A nanobody against the S23 ribosomal protein

Our target is the S23 ribosomal protein from Mesotoga.

Target sequence: MSFGFKNLEVWKVSKSFAKDVYELTSSFTSDEKFGLVAQLRRAAISVMSNIAEGAGRKHKKEFDHFLYLARGSLNEALAQLEISFEFGYLNRDQLDLIEKKAESINRMLWKLSKSLEKSEDR

Starting nanobody, numbered sequentially along the chain: QGQLVESGGGLVQPGGSLRLSCADAGDTFSGSVLAWYRQAPGKERELVARILTSSLIDYADFVKGRFTISRDNAKSTLYLQMNSLKPEDTAMYYCARSPPRERDTIYWGQGTRVTVSA

Backbone model:
């Protein structure tokens, strides 16, 4: 049987987002290898990892807590992508594309969190 | 400039299909954001679609699922499959390349004409 988090659309898109961040940062200058590259990749991985960890928790409140952690990691990645653009490591088209995907993840996280609140009321 | 060559335009009836191609011999093809823009007579050039990877694609609202952008990095070729064409899709279609690390630079092709008329 497959692990349940793999069936979540938000997890699938967050995995895709992490792959995109790895590809985008592969062209950054080598002096950022342990700076922006490392930080961005860590933040992107944390989004999908927090969703997966939350989905494995027994209680819905714990799951929702990890969805909040995922939102935090997504915000961190967005901030770092913005400064990467200001430094010239990303062009406008790259930033626009990756930000639209991040917004989609944010909406999915919000919807999932709301569905957990509904289930608890029963 | 001469690195981007569009083809596949033509005359087609409403509801028809066309497949546009854009060949690029540039060294940065696989790392660039590639796009299709269009310009109808008397109008400003507008984005149709752009692609970095198969999972990073953006379509203009007017596309509404009718067009599909894709790229083949091995052949250095960008594609636009256009289905359910409407008269308002009549325009000159341009291939565009936004190389990485060039903040606001866009390289343009010469364009290919698409005409949709009854």
């Amino acid at each position: 049987m497959s692990f349940g988090f793999k069936n979540l659309e938000v997890w699938k898109v967050s995995k895709s987002f992490a792959k995109d961040v790895y590809e985008l940062t592969s062209s950054f200058t080598s002096d950022e290898k342990f700076g922006l590259v490392a930080q961005l990749r860590r933040a992107a991985i944390s989004v999908m990892s927090n969703i997966a960890e939350g989905a494995g928790r027994k209680h819905k409140k714990e799951f929702d807590h990890f969805l909040y952690l995922a939102r935090g990691s997504l915000n961190e990645a967005l901030a770092q992508l913005e400064i990467s653009f200001e430094f010239g490591y990303l062009n406008r088209d790259q930033l626009d594309l990756i930000e639209k995907k991040a917004e989609s993840i944010n909406r999915m996280l919000w919807k999932l969190s709301k569905s957990l609140e509904k289930s608890e009321d029963r | 400039q001469g690195q981007l060559v569009e083809s596949g335009g033509g005359l087609v009836q409403p509801g028809g299909s066309l497949r546009l191609s854009c060949a690029d011999a540039g060294d940065t093809f696989s790392g660039s954001v590639l796009a299709w823009y269009r310009q109808a007579p008397g109008k400003e050039r507008e984005l149709v679609a752009r692609i970095l990877t198969s999972s990073l694609i953006d379509y203009a609202d007017f596309v509404k699922g009718r067009f599909t952008i894709s790229r083949d990095n091995a052949k250095s070729t960008l594609y636009l499959q256009m289905n359910s064409l409407k008269p308002e899709d009549t325009a000159m279609y341009y291939c565009a390349r936004s190389p990485p690390r060039e903040r606001d630079t866009i390289y343009w092709g010469q364009g290919t004409r698409v005409t949709v008329s009854a």

All the structures and binding effects we discuss are computed predictions, and none has been measured.

We begin with Asp58Trp, in the nanobody's CDR2 loop, which is predicted to bind worse. Aspartate forms a salt bridge with target Lys100, whereas tryptophan lies against the lysine without pairing with its charge, which probably explains the loss. The starting design remains the template, the best design so far, which changes only when a replacement improves on it.

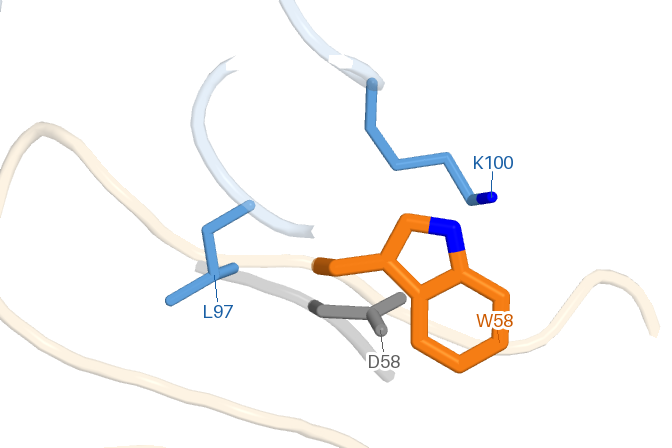
Asp58Trp beside target Leu97 and Lys100, with the old side chain gray, the new one orange and target residues blue. Dashes in these pictures mark polar contacts in a single prediction; some don't hold up in repeat predictions, and the text doesn't count them.

Next comes Leu56Trp, also in CDR2, and predicted binding is far worse. Leucine nestles among target Asp20, Leu97, Ile98 and Lys101. With tryptophan, no reliable complex emerges, so we can only infer that the double ring is too bulky for this spot.

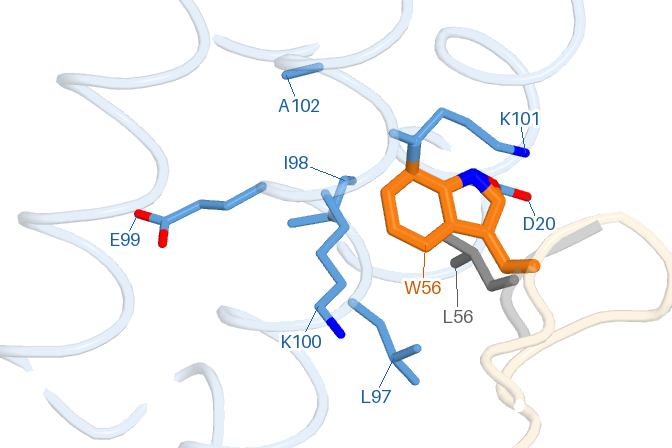
Leu56Trp among target Asp20, Leu97, Ile98 and Lys101.

Over in CDR3, Ser98Gly is predicted to bind much worse. Serine hydrogen bonds to target Asp93 and makes a backbone hydrogen bond with target Asn91. Glycine removes the hydroxyl and may loosen the loop, but its modelled position is too uncertain to show new contacts.

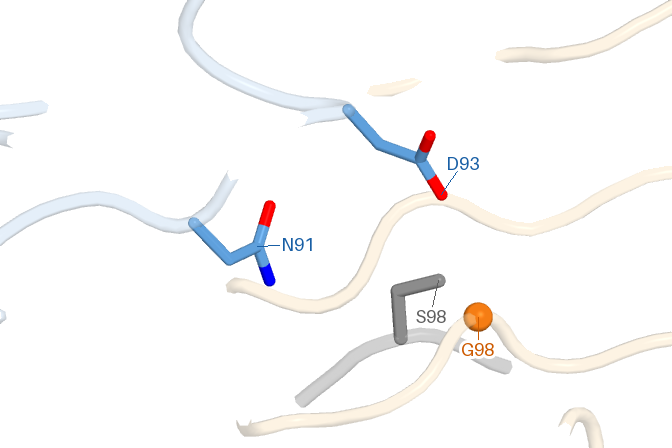
Ser98Gly with target Asn91 and Asp93.

Val33Asp takes us to CDR1, and the prediction is worse binding. Valine rests against target Asp93, Gln94 and Leu97. Aspartate hydrogen bonds to target Asn91 and Gln94 but leaves Asp93 and Leu97, while binder Arg50 loses its salt bridge to target Asp96. A negative charge may be unwelcome beside this acidic patch.

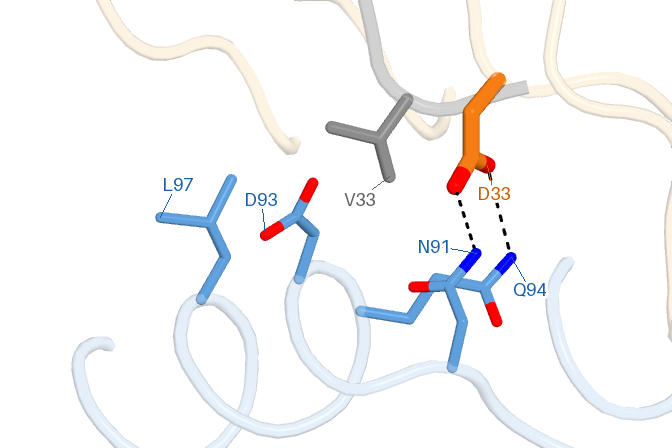
Val33Asp near target Asn91, Asp93, Gln94 and Leu97.

At the same position, Val33Thr is also predicted to bind worse than the template. Threonine is about valine's size, yet of the three target contacts it keeps only Asp93. Taken together, these two rounds suggest that the site prefers a nonpolar side chain.

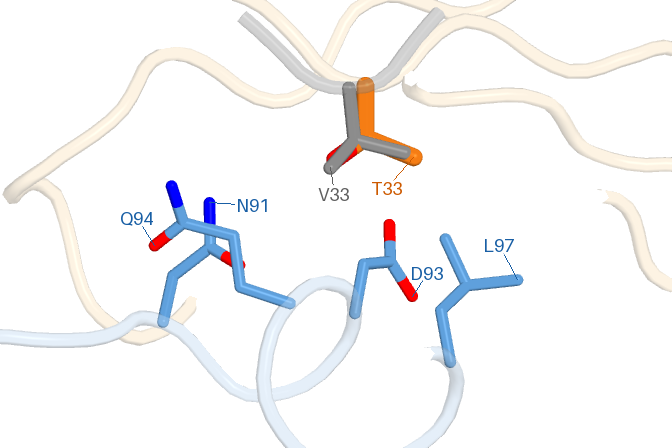
Val33Thr near target Asn91, Asp93, Gln94 and Leu97.

With Arg103Lys, in CDR3, predicted binding is about the same, so the template keeps arginine. Both side chains touch target Phe85. Lysine gives up a salt bridge to target Glu86 and a backbone hydrogen bond with target Arg92, but also avoids a close approach to that arginine's positive charge. Perhaps these effects cancel.

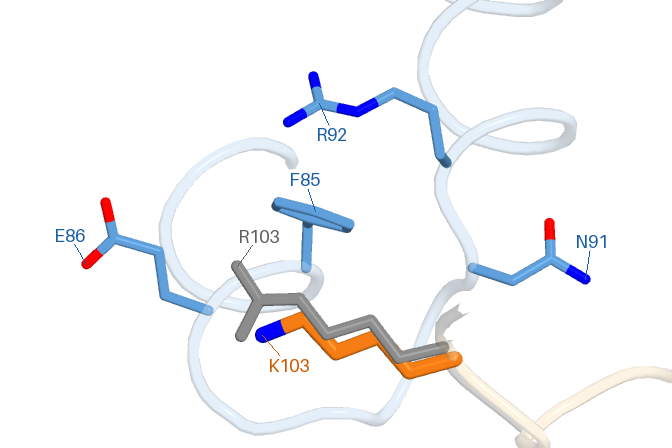
Arg103Lys with target Phe85, Glu86, Asn91 and Arg92.

Now we take Ser98Tyr, which is predicted to bind far worse. This nanobody cannot be placed on the target with any confidence. Plausibly the ring does not fit where serine bonds to target Asn91 and Asp93. Since removing the side chain is also costly, a small hydroxyl-bearing residue seems to suit this place.

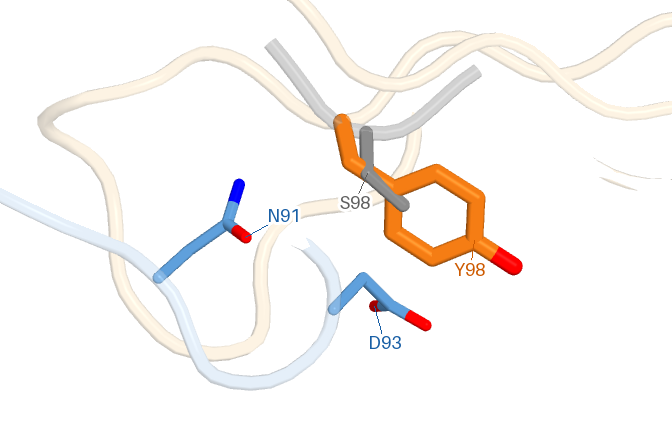
Ser98Tyr with target Asn91 and Asp93.

Asp58Glu leaves predicted binding essentially unchanged and is not carried forward. Glutamate lies less snugly against target Lys100 than aspartate does, but preserves the salt bridge. Set beside the tryptophan round, this suggests that charge matters more here than exact shape.

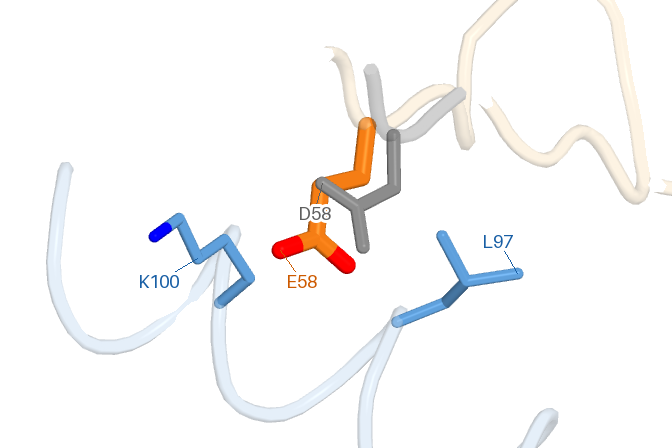
Asp58Glu beside target Leu97 and Lys100.

Thr53Asn, in CDR2, is predicted to bind better. Threonine only grazes target Asp20 and Glu23, while asparagine hydrogen bonds to both. Its amide extends farther than threonine's hydroxyl, which probably brings a donor within reach of these carboxylates. This design becomes the template.

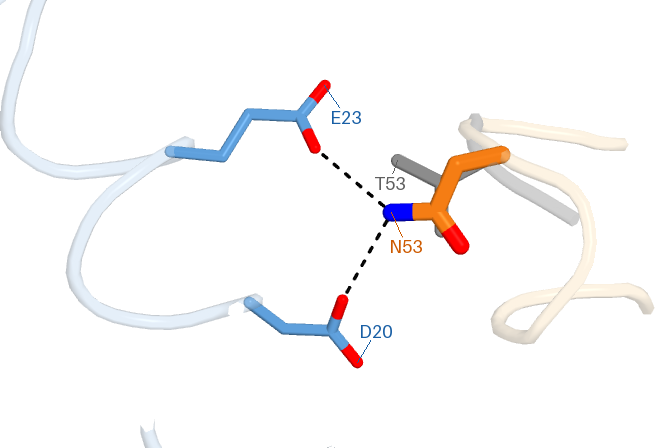
Thr53Asn facing target Asp20 and Glu23.

From there, Asn53Leu is predicted to bind about equally well. Leucine trades both hydrogen bonds for simple contact with target Glu23, and binder Ser55 also loses hydrogen bonds to target Ser16 and Lys101. The contacts do not explain the tie, though it hints that reach matters as well as hydrogen bonding. Asn53 stays in the template.

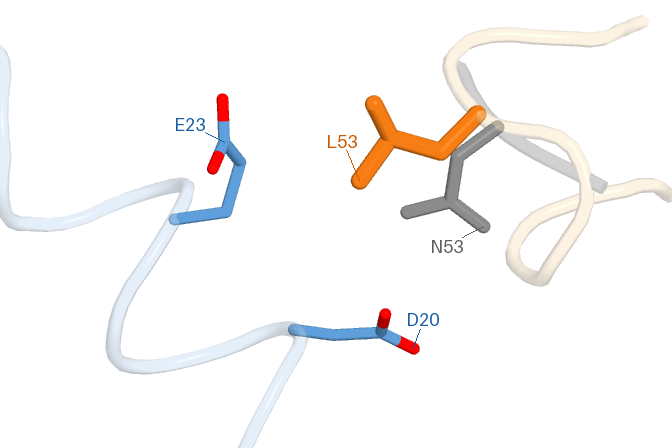
Asn53Leu facing target Asp20 and Glu23.

For Arg50Gln, another CDR2 replacement, the prediction is worse binding. Arginine forms salt bridges with target Asp93 and Asp96 and lies along Asp96 and Leu97. The shorter, neutral glutamine keeps only the Leu97 contact, so lost charge pairing is the likely cause.

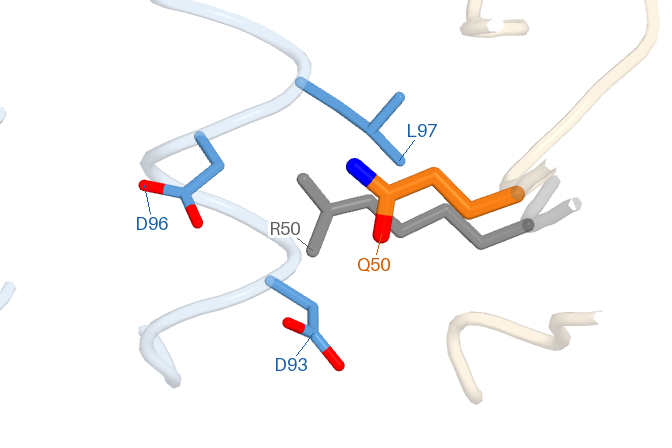
Arg50Gln with target Asp93, Asp96 and Leu97.

Back in CDR3, Arg101Val is predicted to bind worse. Arginine leans on target Tyr89, whereas valine finds no lasting partner, and binder Arg103 also loses contact with target Phe85. Valine may simply be too short to reach the aromatic ring.

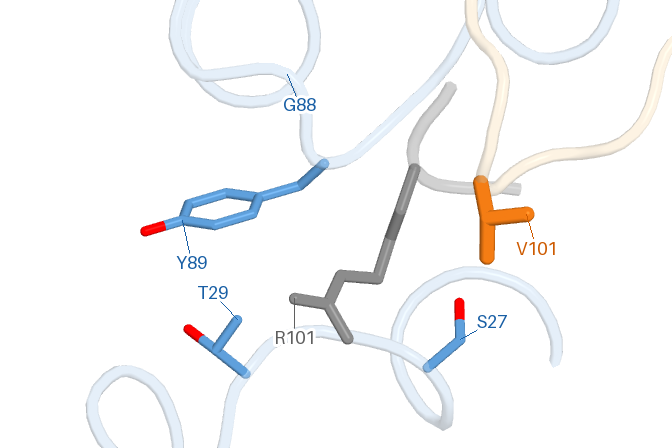
Arg101Val near target Ser27, Thr29, Gly88 and Tyr89.

The next round, Ser55Gly in CDR2, worsens predicted binding. Serine hydrogen bonds to target residues including Ser16 and Lys101, while glycine holds no consistent contact. Neighboring contacts rearrange too, with binder Asn53 losing its bond to target Asp20. The hydroxyl appears to help position this loop.

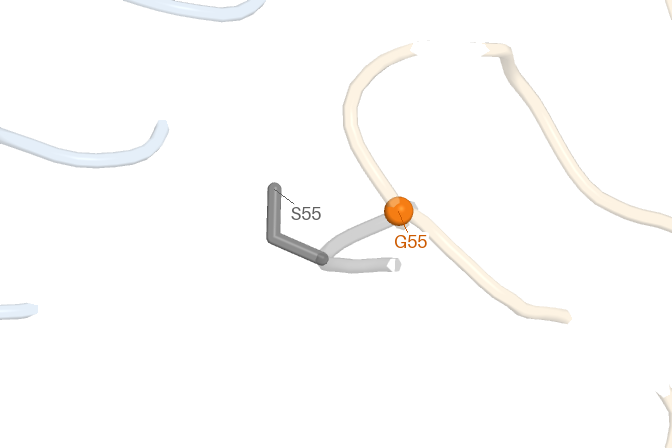
Ser55Gly, with the old binder overlaid on the new pose and no target residue near enough to draw.

With Leu56Tyr, the nanobody is predicted to bind far worse. Leucine's fit among target Asp20, Leu97, Ile98 and Lys101 gives way to a complex too uncertain to interpret. Two aromatic replacements now behave alike, supporting the inference that space here is limited.

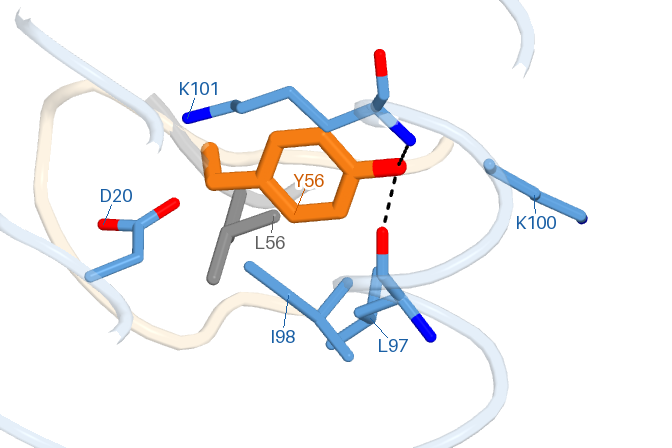
Leu56Tyr among target Asp20, Leu97, Ile98, Lys100 and Lys101.

Arg50Tyr gives a design predicted to bind worse. Tyrosine touches target Asp93 and Leu97 and hydrogen bonds to target Asp96 and Lys100, but both of arginine's salt bridges are gone. As with glutamine, neutral contacts apparently do not make up for the positive charge.

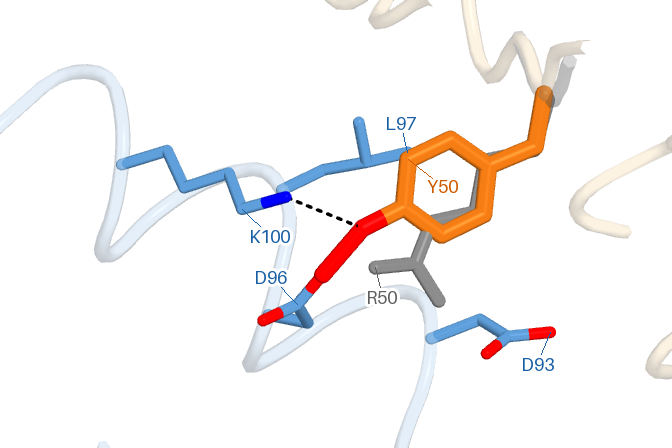
Arg50Tyr with target Asp93, Asp96, Leu97 and Lys100.

Turning to Pro99Asn in CDR3, we get better predicted binding and a new template. Proline and asparagine each make a backbone hydrogen bond with target Asn91, so the contacts do not explain the gain. Releasing proline's ring constraint might let the loop settle more easily.

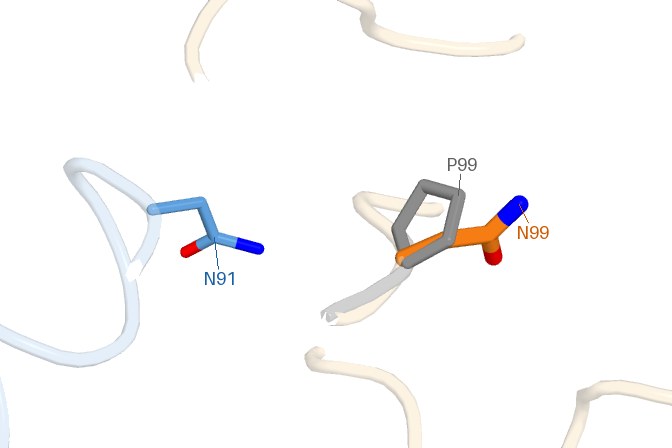
Pro99Asn beside target Asn91.

The best design overall is therefore Thr53Asn/Pro99Asn. It is predicted to bind better than the starting nanobody, with moderate confidence in the modelled interface.

Final sequence: QGQLVESGGGLVQPGGSLRLSCADAGDTFSGSVLAWYRQAPGKERELVARILNSSLIDYADFVKGRFTISRDNAKSTLYLQMNSLKPEDTAMYYCARSNPRERDTIYWGQGTRVTVSA

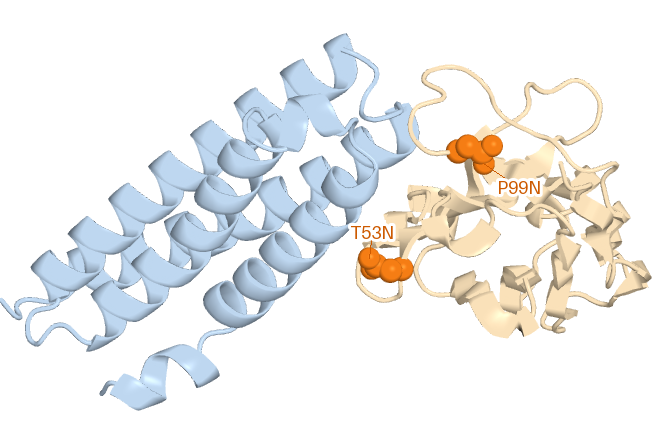
The whole final complex, with the target pale blue, the binder pale orange and the Thr53Asn/Pro99Asn side chains as orange spheres.

So what does this target want from a binder? The predictions most strongly favor keeping two compact binder residues: Leu56, an aliphatic side chain against target Leu97 and Ile98, and Ser98, a small hydrogen bond donor to target Asp93. They also favor complementary charges, with binder Arg50 facing target Asp93 and Asp96, and either acidic residue at binder position 58 facing target Lys100.

Around these, the predictions favor a binder with nonpolar Val33, the hydroxyl of Ser55 and the long side chain of Arg101. At binder position 53, asparagine is preferred to threonine, with leucine about as good as asparagine. At position 99 asparagine is preferred to proline, and position 103 accepts arginine or lysine.

The binder replacements to avoid, by these predictions, are aromatic rings at 56, glycine or tyrosine at 98, neutral residues at 50 or 58, polar residues at 33, glycine at 55 and valine at 101.